A serine at the start of a helix, followed by two leucines and preceded by a glycine-rich loop, marks this site on a phosphopantetheine-binding protein from Pseudomonadota. The binder is an antibody Fv. Every structure and binding effect here is a computed prediction, not a measurement.

Target: MTHDEVELSPLVAEIKNLLKENDVRLSDNFIELGGNSLLAMAIVEKLQRCNGIKIDLAQLLSKQIGEVKLSFFKQLDAE

Starting design: VH: EVQLQESGPSLVKPSQTLSLTCSVTGDSITIEIWSWIRKFPGNKLEYMGYILSEGSTGYHPSLKSRISITRDTSKNQHYLQLSSVTTEDTATYYCANNPMDYWGEGTLVTVSA VL: DIVLTQSPATLSVTPGDSVSLSCRASQSVGKNLHWYQQKSHESPRLLIKYASTLESGIPSRFSGSGSGTDFTLSINSVETEDFGMYFCQQDLTIFFTFGGGTKLEIK

A model of the two together, with the target as the first chain:
Amino acid sequence: MTHDEVELSPLVAEIKNLLKENDVRLSDNFIELGGNSLLAMAIVEKLQRCNGIKIDLAQLLSKQIGEVKLSFFKQLDAE
Amino acid sequence: EVQLQESGPSLVKPSQTLSLTCSVTGDSITIEIWSWIRKFPGNKLEYMGYILSEGSTGYHPSLKSRISITRDTSKNQHYLQLSSVTTEDTATYYCANNPMDYWGEGTLVTVSA
Amino acid sequence: DIVLTQSPATLSVTPGDSVSLSCRASQSVGKNLHWYQQKSHESPRLLIKYASTLESGIPSRFSGSGSGTDFTLSINSVETEDFGMYFCQQDLTIFFTFGGGTKLEIK
């Protein structure tokens, strides 16, 4: 079961950007597209910082992109 | 085109801190990850750690208590500090991007009493 | 850490010979295995990325093959400029590891 494409859009967009790959599909594996674990960590950090999205690094390294679980960090507006 | 150049002292005494600078020139806007690698006498290469363009770092566990990688984005520079050095830290030190298709020229650091 | 074992440690050849260099990983790295050349007094130069993809600007006499744990760098008709050290490197783990190198030297 894949998630909504909207929920995966920031992940797919960043994978396209870092690998310079136009054709990234939910059935692809990040490593098989030419990723490595350090690039994966950079994606995880960026999506957390820019989008408030938590990604399991191990899943990004092993699963199909569409199977990677995305969850949202709780963002508190203390002000 | 990206160019990297290491600089710093070539001789450091045991127990001191080794400090190196990686200077980056050229179009580096697409580079998100910077690495430090060293090559020991005998040609053994060791990946030491990284810094992301956003400042997050990671260090090899064997060096974790002694290593610090920092950056100054206004100068396009990244810095390596390795504390409490011994003669076993004698090596040629390189900075590189990720993927590692751009490497600095390397700088030999000798740790000797 | 994933250990990369390169063999042989030294290859002595005459220009024009064709050679193969081996890299074996202690556990599977898939295709996340890269080959570098390092000549005396130079920094490493990327030759082959992702096991078999030739880096831009590298002569076509270089090729790579393999996946998982067994990898080969081949040089068809060695030229005098090819003498030096060759390293494999994996980037499947966050802290990359390198092989011990193969020295290619003139016979």

Binder residues carry H: (heavy) or L: (light), target residues have no prefix, and numbering runs sequentially along each chain. That serine is S37. Each mutant is compared with the reference, the best design so far, initially the starting one.

Problem: If H:L52I were made, would binding suffer?

Solution: Yes, it is predicted to. In CDR-H2, leucine rests against A42 on the target's helix, while the mutant has no reliable pose. Isoleucine is equally hydrophobic but branches nearer the backbone, so shape may matter.

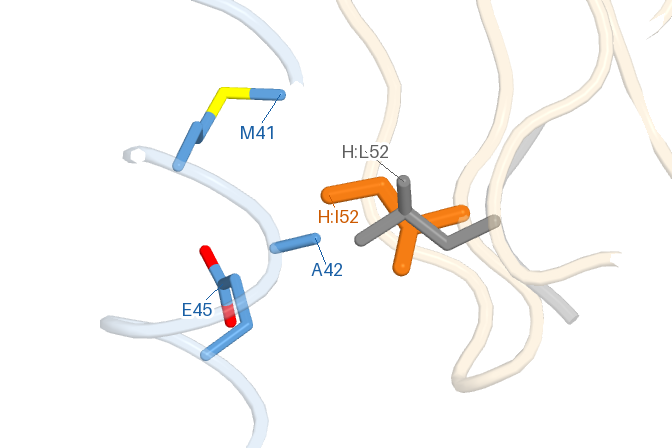
H:L52I near M41, A42 and E45, with the old side chain gray, the new one orange and target residues blue, as in all close-ups. Dashes in these pictures mark polar contacts in a single prediction; the discussion ignores those that don't recur across predictions.

Problem: Does H:I33S with L:N32I improve binding, or is it a liability?

Solution: The pair is a predicted liability. H:I33, in CDR-H1, covers L38, L39 and A42, whereas L:N32, in CDR-L1, only grazes I31, G35 and N36. The mutant cannot be placed confidently. Serine may forfeit hydrophobic packing, but either mutation could be responsible.

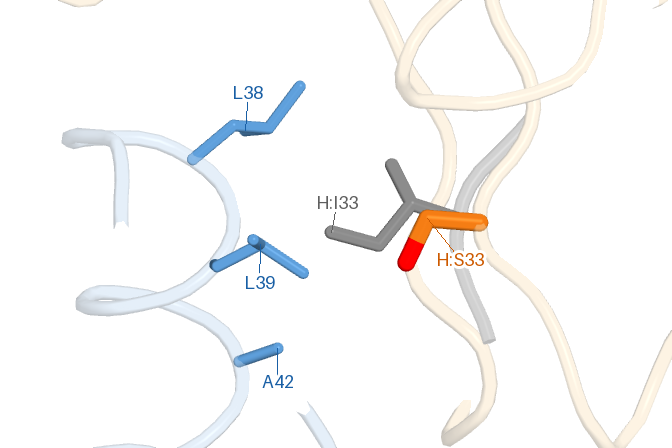
H:I33S, overlaid on the reference pose, near L38, L39 and A42.

Problem: Would L:L92N strengthen the binder's grip?

Solution: No, the modelled grip weakens. This CDR-L3 leucine hydrogen-bonds to S37 through its backbone, which asparagine could also do. With the mutant's pose uncertain, the contacts leave the loss unexplained.

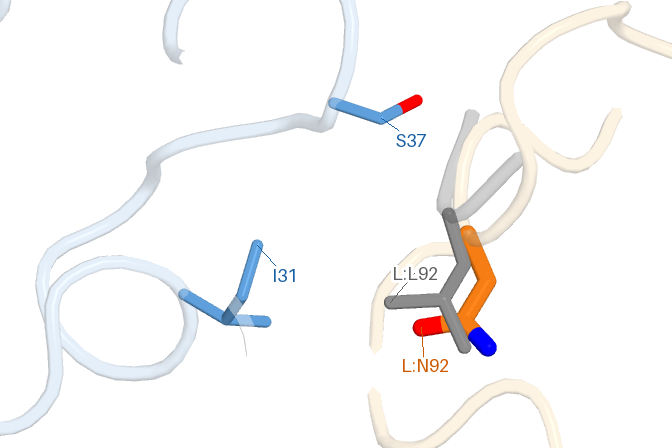
L:L92N, overlaid on the reference pose, near I31 and S37.

Problem: If the reference acquires L:T93Q, which way does binding move?

Solution: Probably nowhere; the prediction stays flat, and the reference stands. This CDR-L3 residue also binds S37 through its backbone, so its side chain may matter little, though the mutant's placement is unreliable.

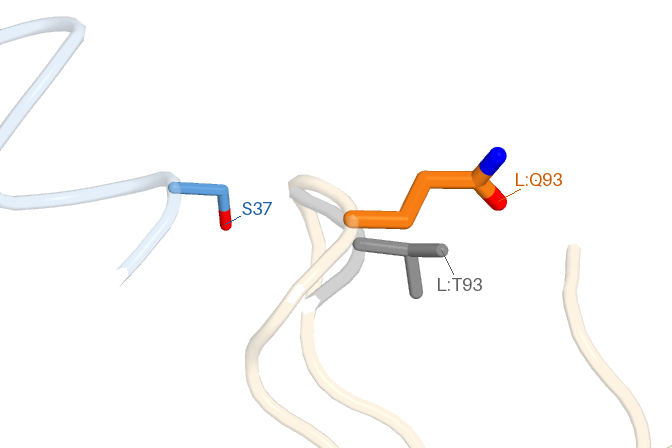
L:T93Q near S37.

Problem: Would binding suffer with H:L52G?

Solution: Yes, it is expected to. Glycine removes the side chain that meets A42, and no dependable pose emerges. Together with the isoleucine result, this suggests that both leucine's bulk and its shape count.

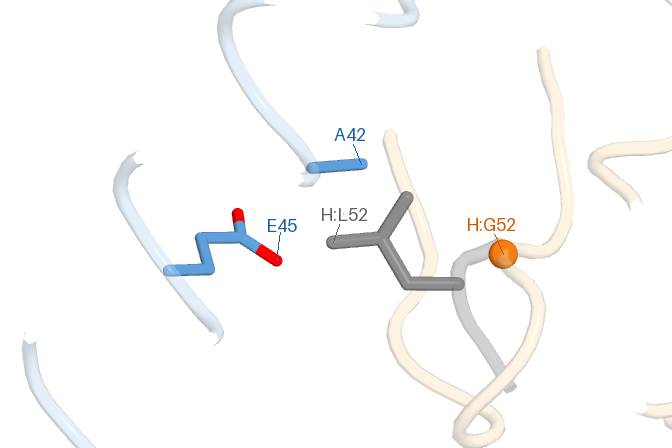
H:L52G near A42 and E45.

Problem: Is H:S56T an improvement or a liability?

Solution: Neither; it computes as neutral and is not kept. The CDR-H2 serine brushes E45, and threonine hydrogen-bonds to it, but H:I33 loses contact with A42. The two changes may cancel.

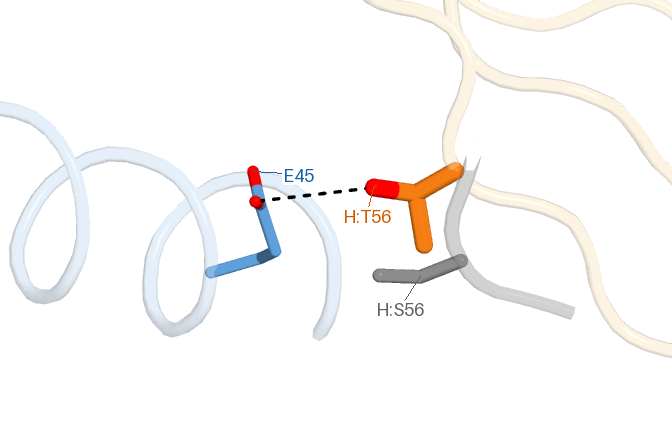
H:S56T near E45.

Problem: Would L:N32H tighten the grip?

Solution: Yes, predicted binding strengthens greatly, and this becomes the reference. Where asparagine hardly reaches the target, histidine hydrogen-bonds to the backbone of I31 and G35 and packs against I31 and G34. A flat, polar ring plausibly suits the exposed backbone of this loop.

Elsewhere, H:E32 gains a salt bridge with K46 but nears the like-charged E14, and L:D91 trades packing on N36 for a backbone hydrogen bond. H:E54 loses its salt bridge with R49, and H:N98 its hydrogen bond to N36.

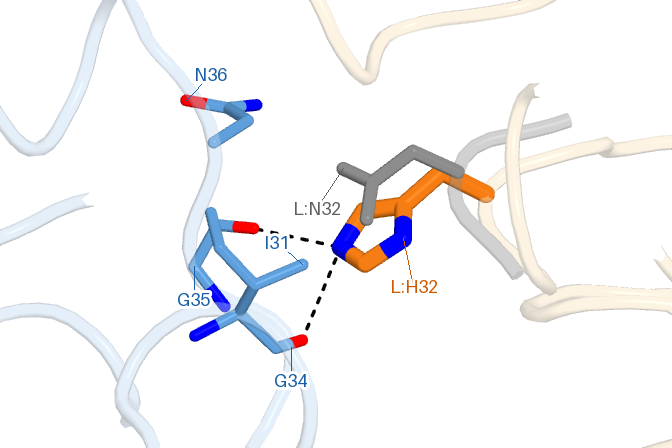
L:N32H near I31, G34, G35 and N36.

Problem: With H:Y50L, which direction would binding take?

Solution: Sharply downward, most likely. The CDR-H2 tyrosine lies against L38, and the mutant finds no convincing pose. Leucine probably cannot replace the ring's broad surface.

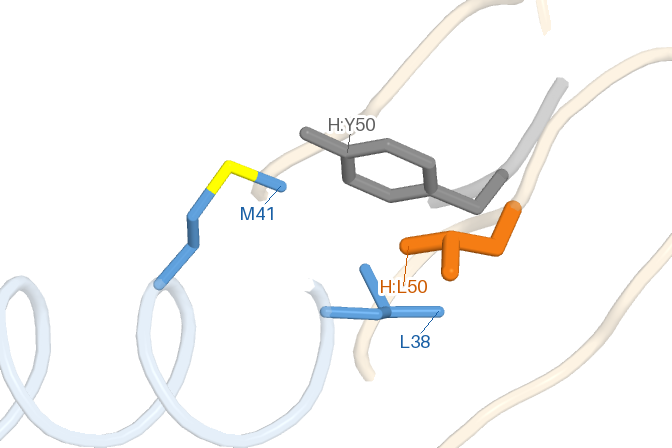
H:Y50L, overlaid on the reference pose, near L38 and M41.

Problem: If H:I33M and H:E54N were made, would binding suffer?

Solution: Yes, in the model it does. Methionine keeps L38 and L39 but loses A42. In CDR-H2, asparagine still packs against E45 and replaces a like-charge encounter with a hydrogen bond. That looks helpful, so methionine may fit poorly, but the effects cannot be separated.

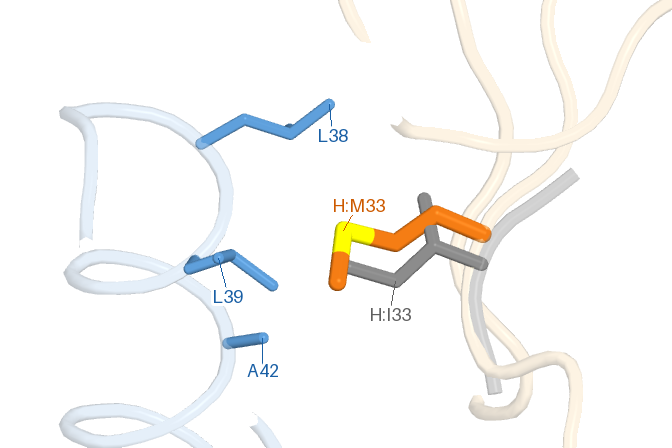
H:I33M near L38, L39 and A42.

Problem: Do H:I33L and L:L92V together help or harm binding?

Solution: They are a large predicted liability. In this reference, H:I33 covers L38, L39 and A42, while L:L92 only skims I31, N36 and S37. Both mutations keep hydrophobicity but alter branching. With no trustworthy pose, neither can be singled out.

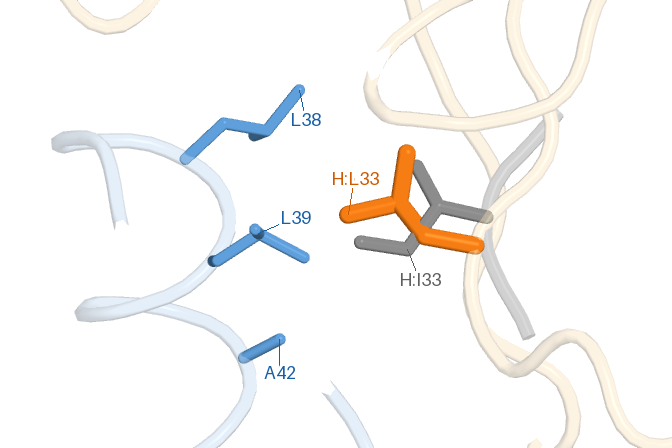
H:I33L near L38, L39 and A42.

Problem: Would L:L92S strengthen the grip?

Solution: No, the computed grip is far weaker, and the pose becomes uncertain. Leucine's faint contacts with I31, N36 and S37 do not explain this. Perhaps it supports the shape of CDR-L3.

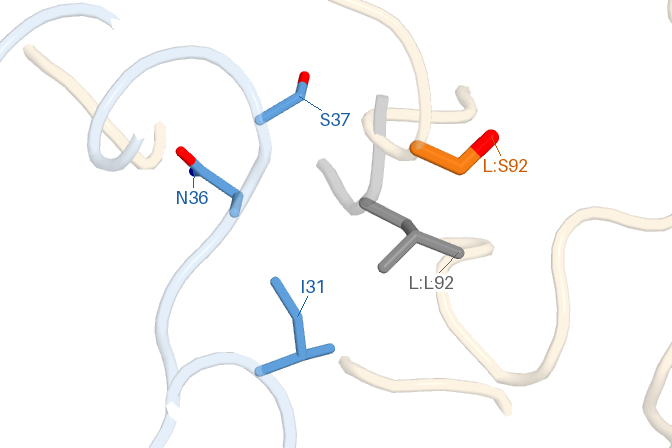
L:L92S near I31, N36 and S37.

Problem: If the reference acquires H:E54K and L:H32S, where does binding go?

Solution: Steeply down, by prediction. Lysine could complement E45, but K46 and R49 are also nearby. Serine removes the ring that engages I31, G34 and G35. That loss is a plausible cause, though the mutant lacks a firm pose and blame remains unassigned.

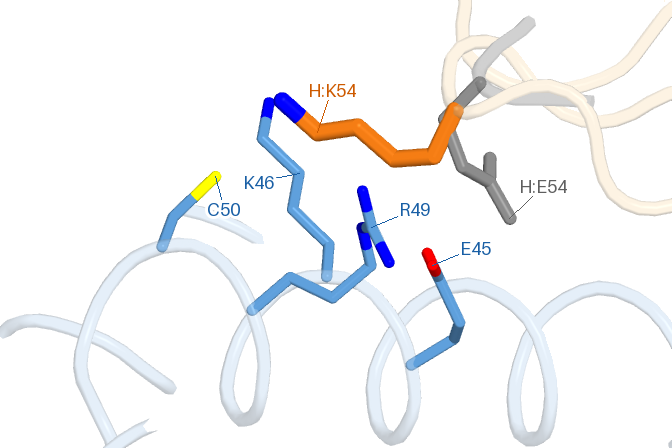
H:E54K near E45, K46, R49 and C50.

Problem: If L:L92N were made in the present reference, would binding suffer?

Solution: Yes, heavily, according to the prediction. Leucine's light touch on I31, N36 and S37 again gives way to an unsettled pose. The result fits an indirect, structural role that small polar residues cannot fill.

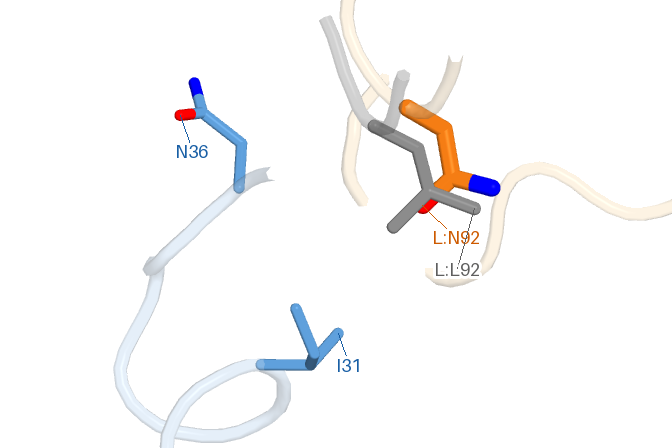
L:L92N, overlaid on the reference pose, near I31 and N36.

Problem: Is L:D91E with L:F96Y an improvement or a liability?

Solution: A liability, the model suggests. In CDR-L3, glutamate preserves aspartate's hydrogen bonds to N36, and tyrosine keeps phenylalanine's contact with L38 while also bonding to N36. H:E32 no longer sits close to E14. These contacts do not account for the decline, although both larger residues could crowd the loop.

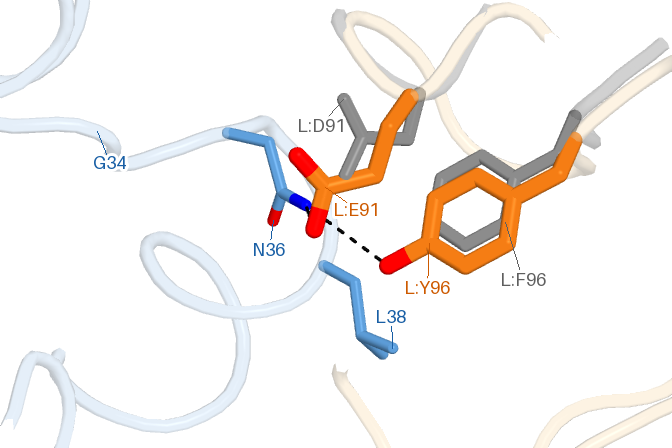
L:F96Y and L:D91E near G34, N36 and L38.

Problem: Would H:E54M give a stronger grip?

Solution: Yes, predicted binding strengthens, and the mutation is carried forward. Glutamate presses against the like-charged E45. Methionine packs along E45, K46, R49 and C50, with a backbone hydrogen bond to R49, while H:L52 gains contact with L38, M41 and E45. A flexible, uncharged chain probably suits the hydrocarbon stems of these charged residues.

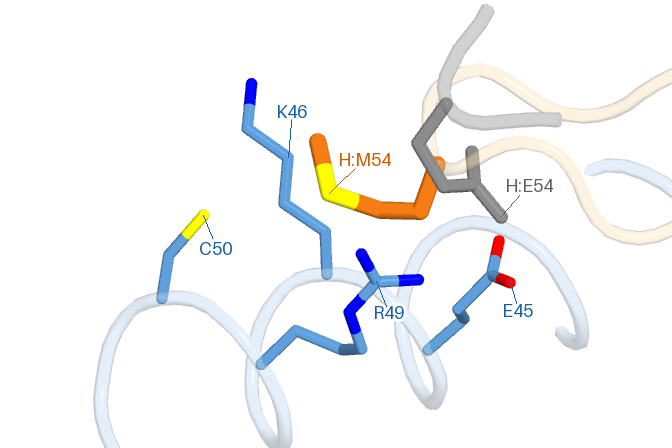
H:E54M near E45, K46, R49 and C50.

Problem: If the reference acquires H:I33V and H:S53M, which way does binding move?

Solution: Upward, most likely, and both are kept. Valine touches L38 and L39, where isoleucine now touches L38 and A42. In CDR-H2, serine scarcely meets E45 and K46, whereas methionine reaches E14, L18, A42 and K46.

H:I31 gains a backbone hydrogen bond to N17, H:E32 a salt bridge with K20, and H:P99 contact with L39. H:L52 leaves E45, and H:S56 loses a backbone hydrogen bond to it. Methionine may fill space between the helices, but neither mutation is tested alone.

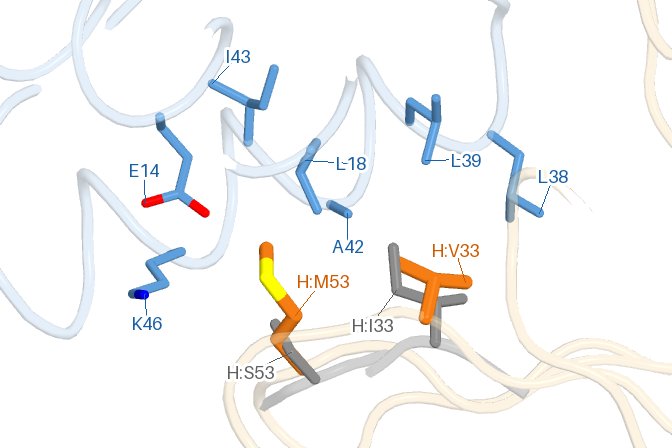
H:S53M and H:I33V near E14, L18, L38, L39, A42 and K46.

This mutant is the best design overall, combining L:N32H, H:E54M, H:I33V and H:S53M. It has a confidently modelled interface and is predicted to bind far better than the start.

Final design: VH: EVQLQESGPSLVKPSQTLSLTCSVTGDSITIEVWSWIRKFPGNKLEYMGYILMMGSTGYHPSLKSRISITRDTSKNQHYLQLSSVTTEDTATYYCANNPMDYWGEGTLVTVSA VL: DIVLTQSPATLSVTPGDSVSLSCRASQSVGKHLHWYQQKSHESPRLLIKYASTLESGIPSRFSGSGSGTDFTLSINSVETEDFGMYFCQQDLTIFFTFGGGTKLEIK

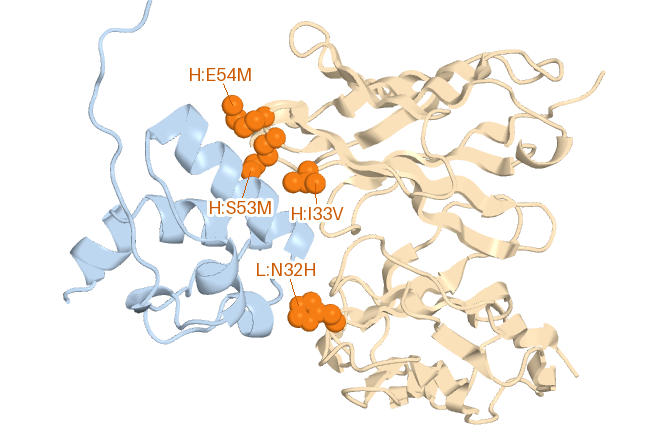
The whole final complex, with the target pale blue, the binder pale orange and side chains that differ from the start as orange spheres.

The predictions favor a hydrophobic cradle for L38, L39, M41 and A42: rings at H:Y50 and L:F96, leucine at H:L52, and a compact branched residue at H:V33. Farther along the helix, they favor long, uncharged side chains, with H:M54 across E45 to C50 and H:M53 reaching toward L18.

Around I31 to S37, they favor hydrogen bonds involving the backbone, from the rings of L:H32 and L:Y50 and from L:D91 and L:L92. At the edge, the acidic H:E32 and H:D101 pair with K20.

They argue against a charge at H:54, losing the ring at H:Y50, and shrinking or reshaping H:L52. Small polar replacements for L:L92 also fare poorly, even though its side chain contacts the target so little.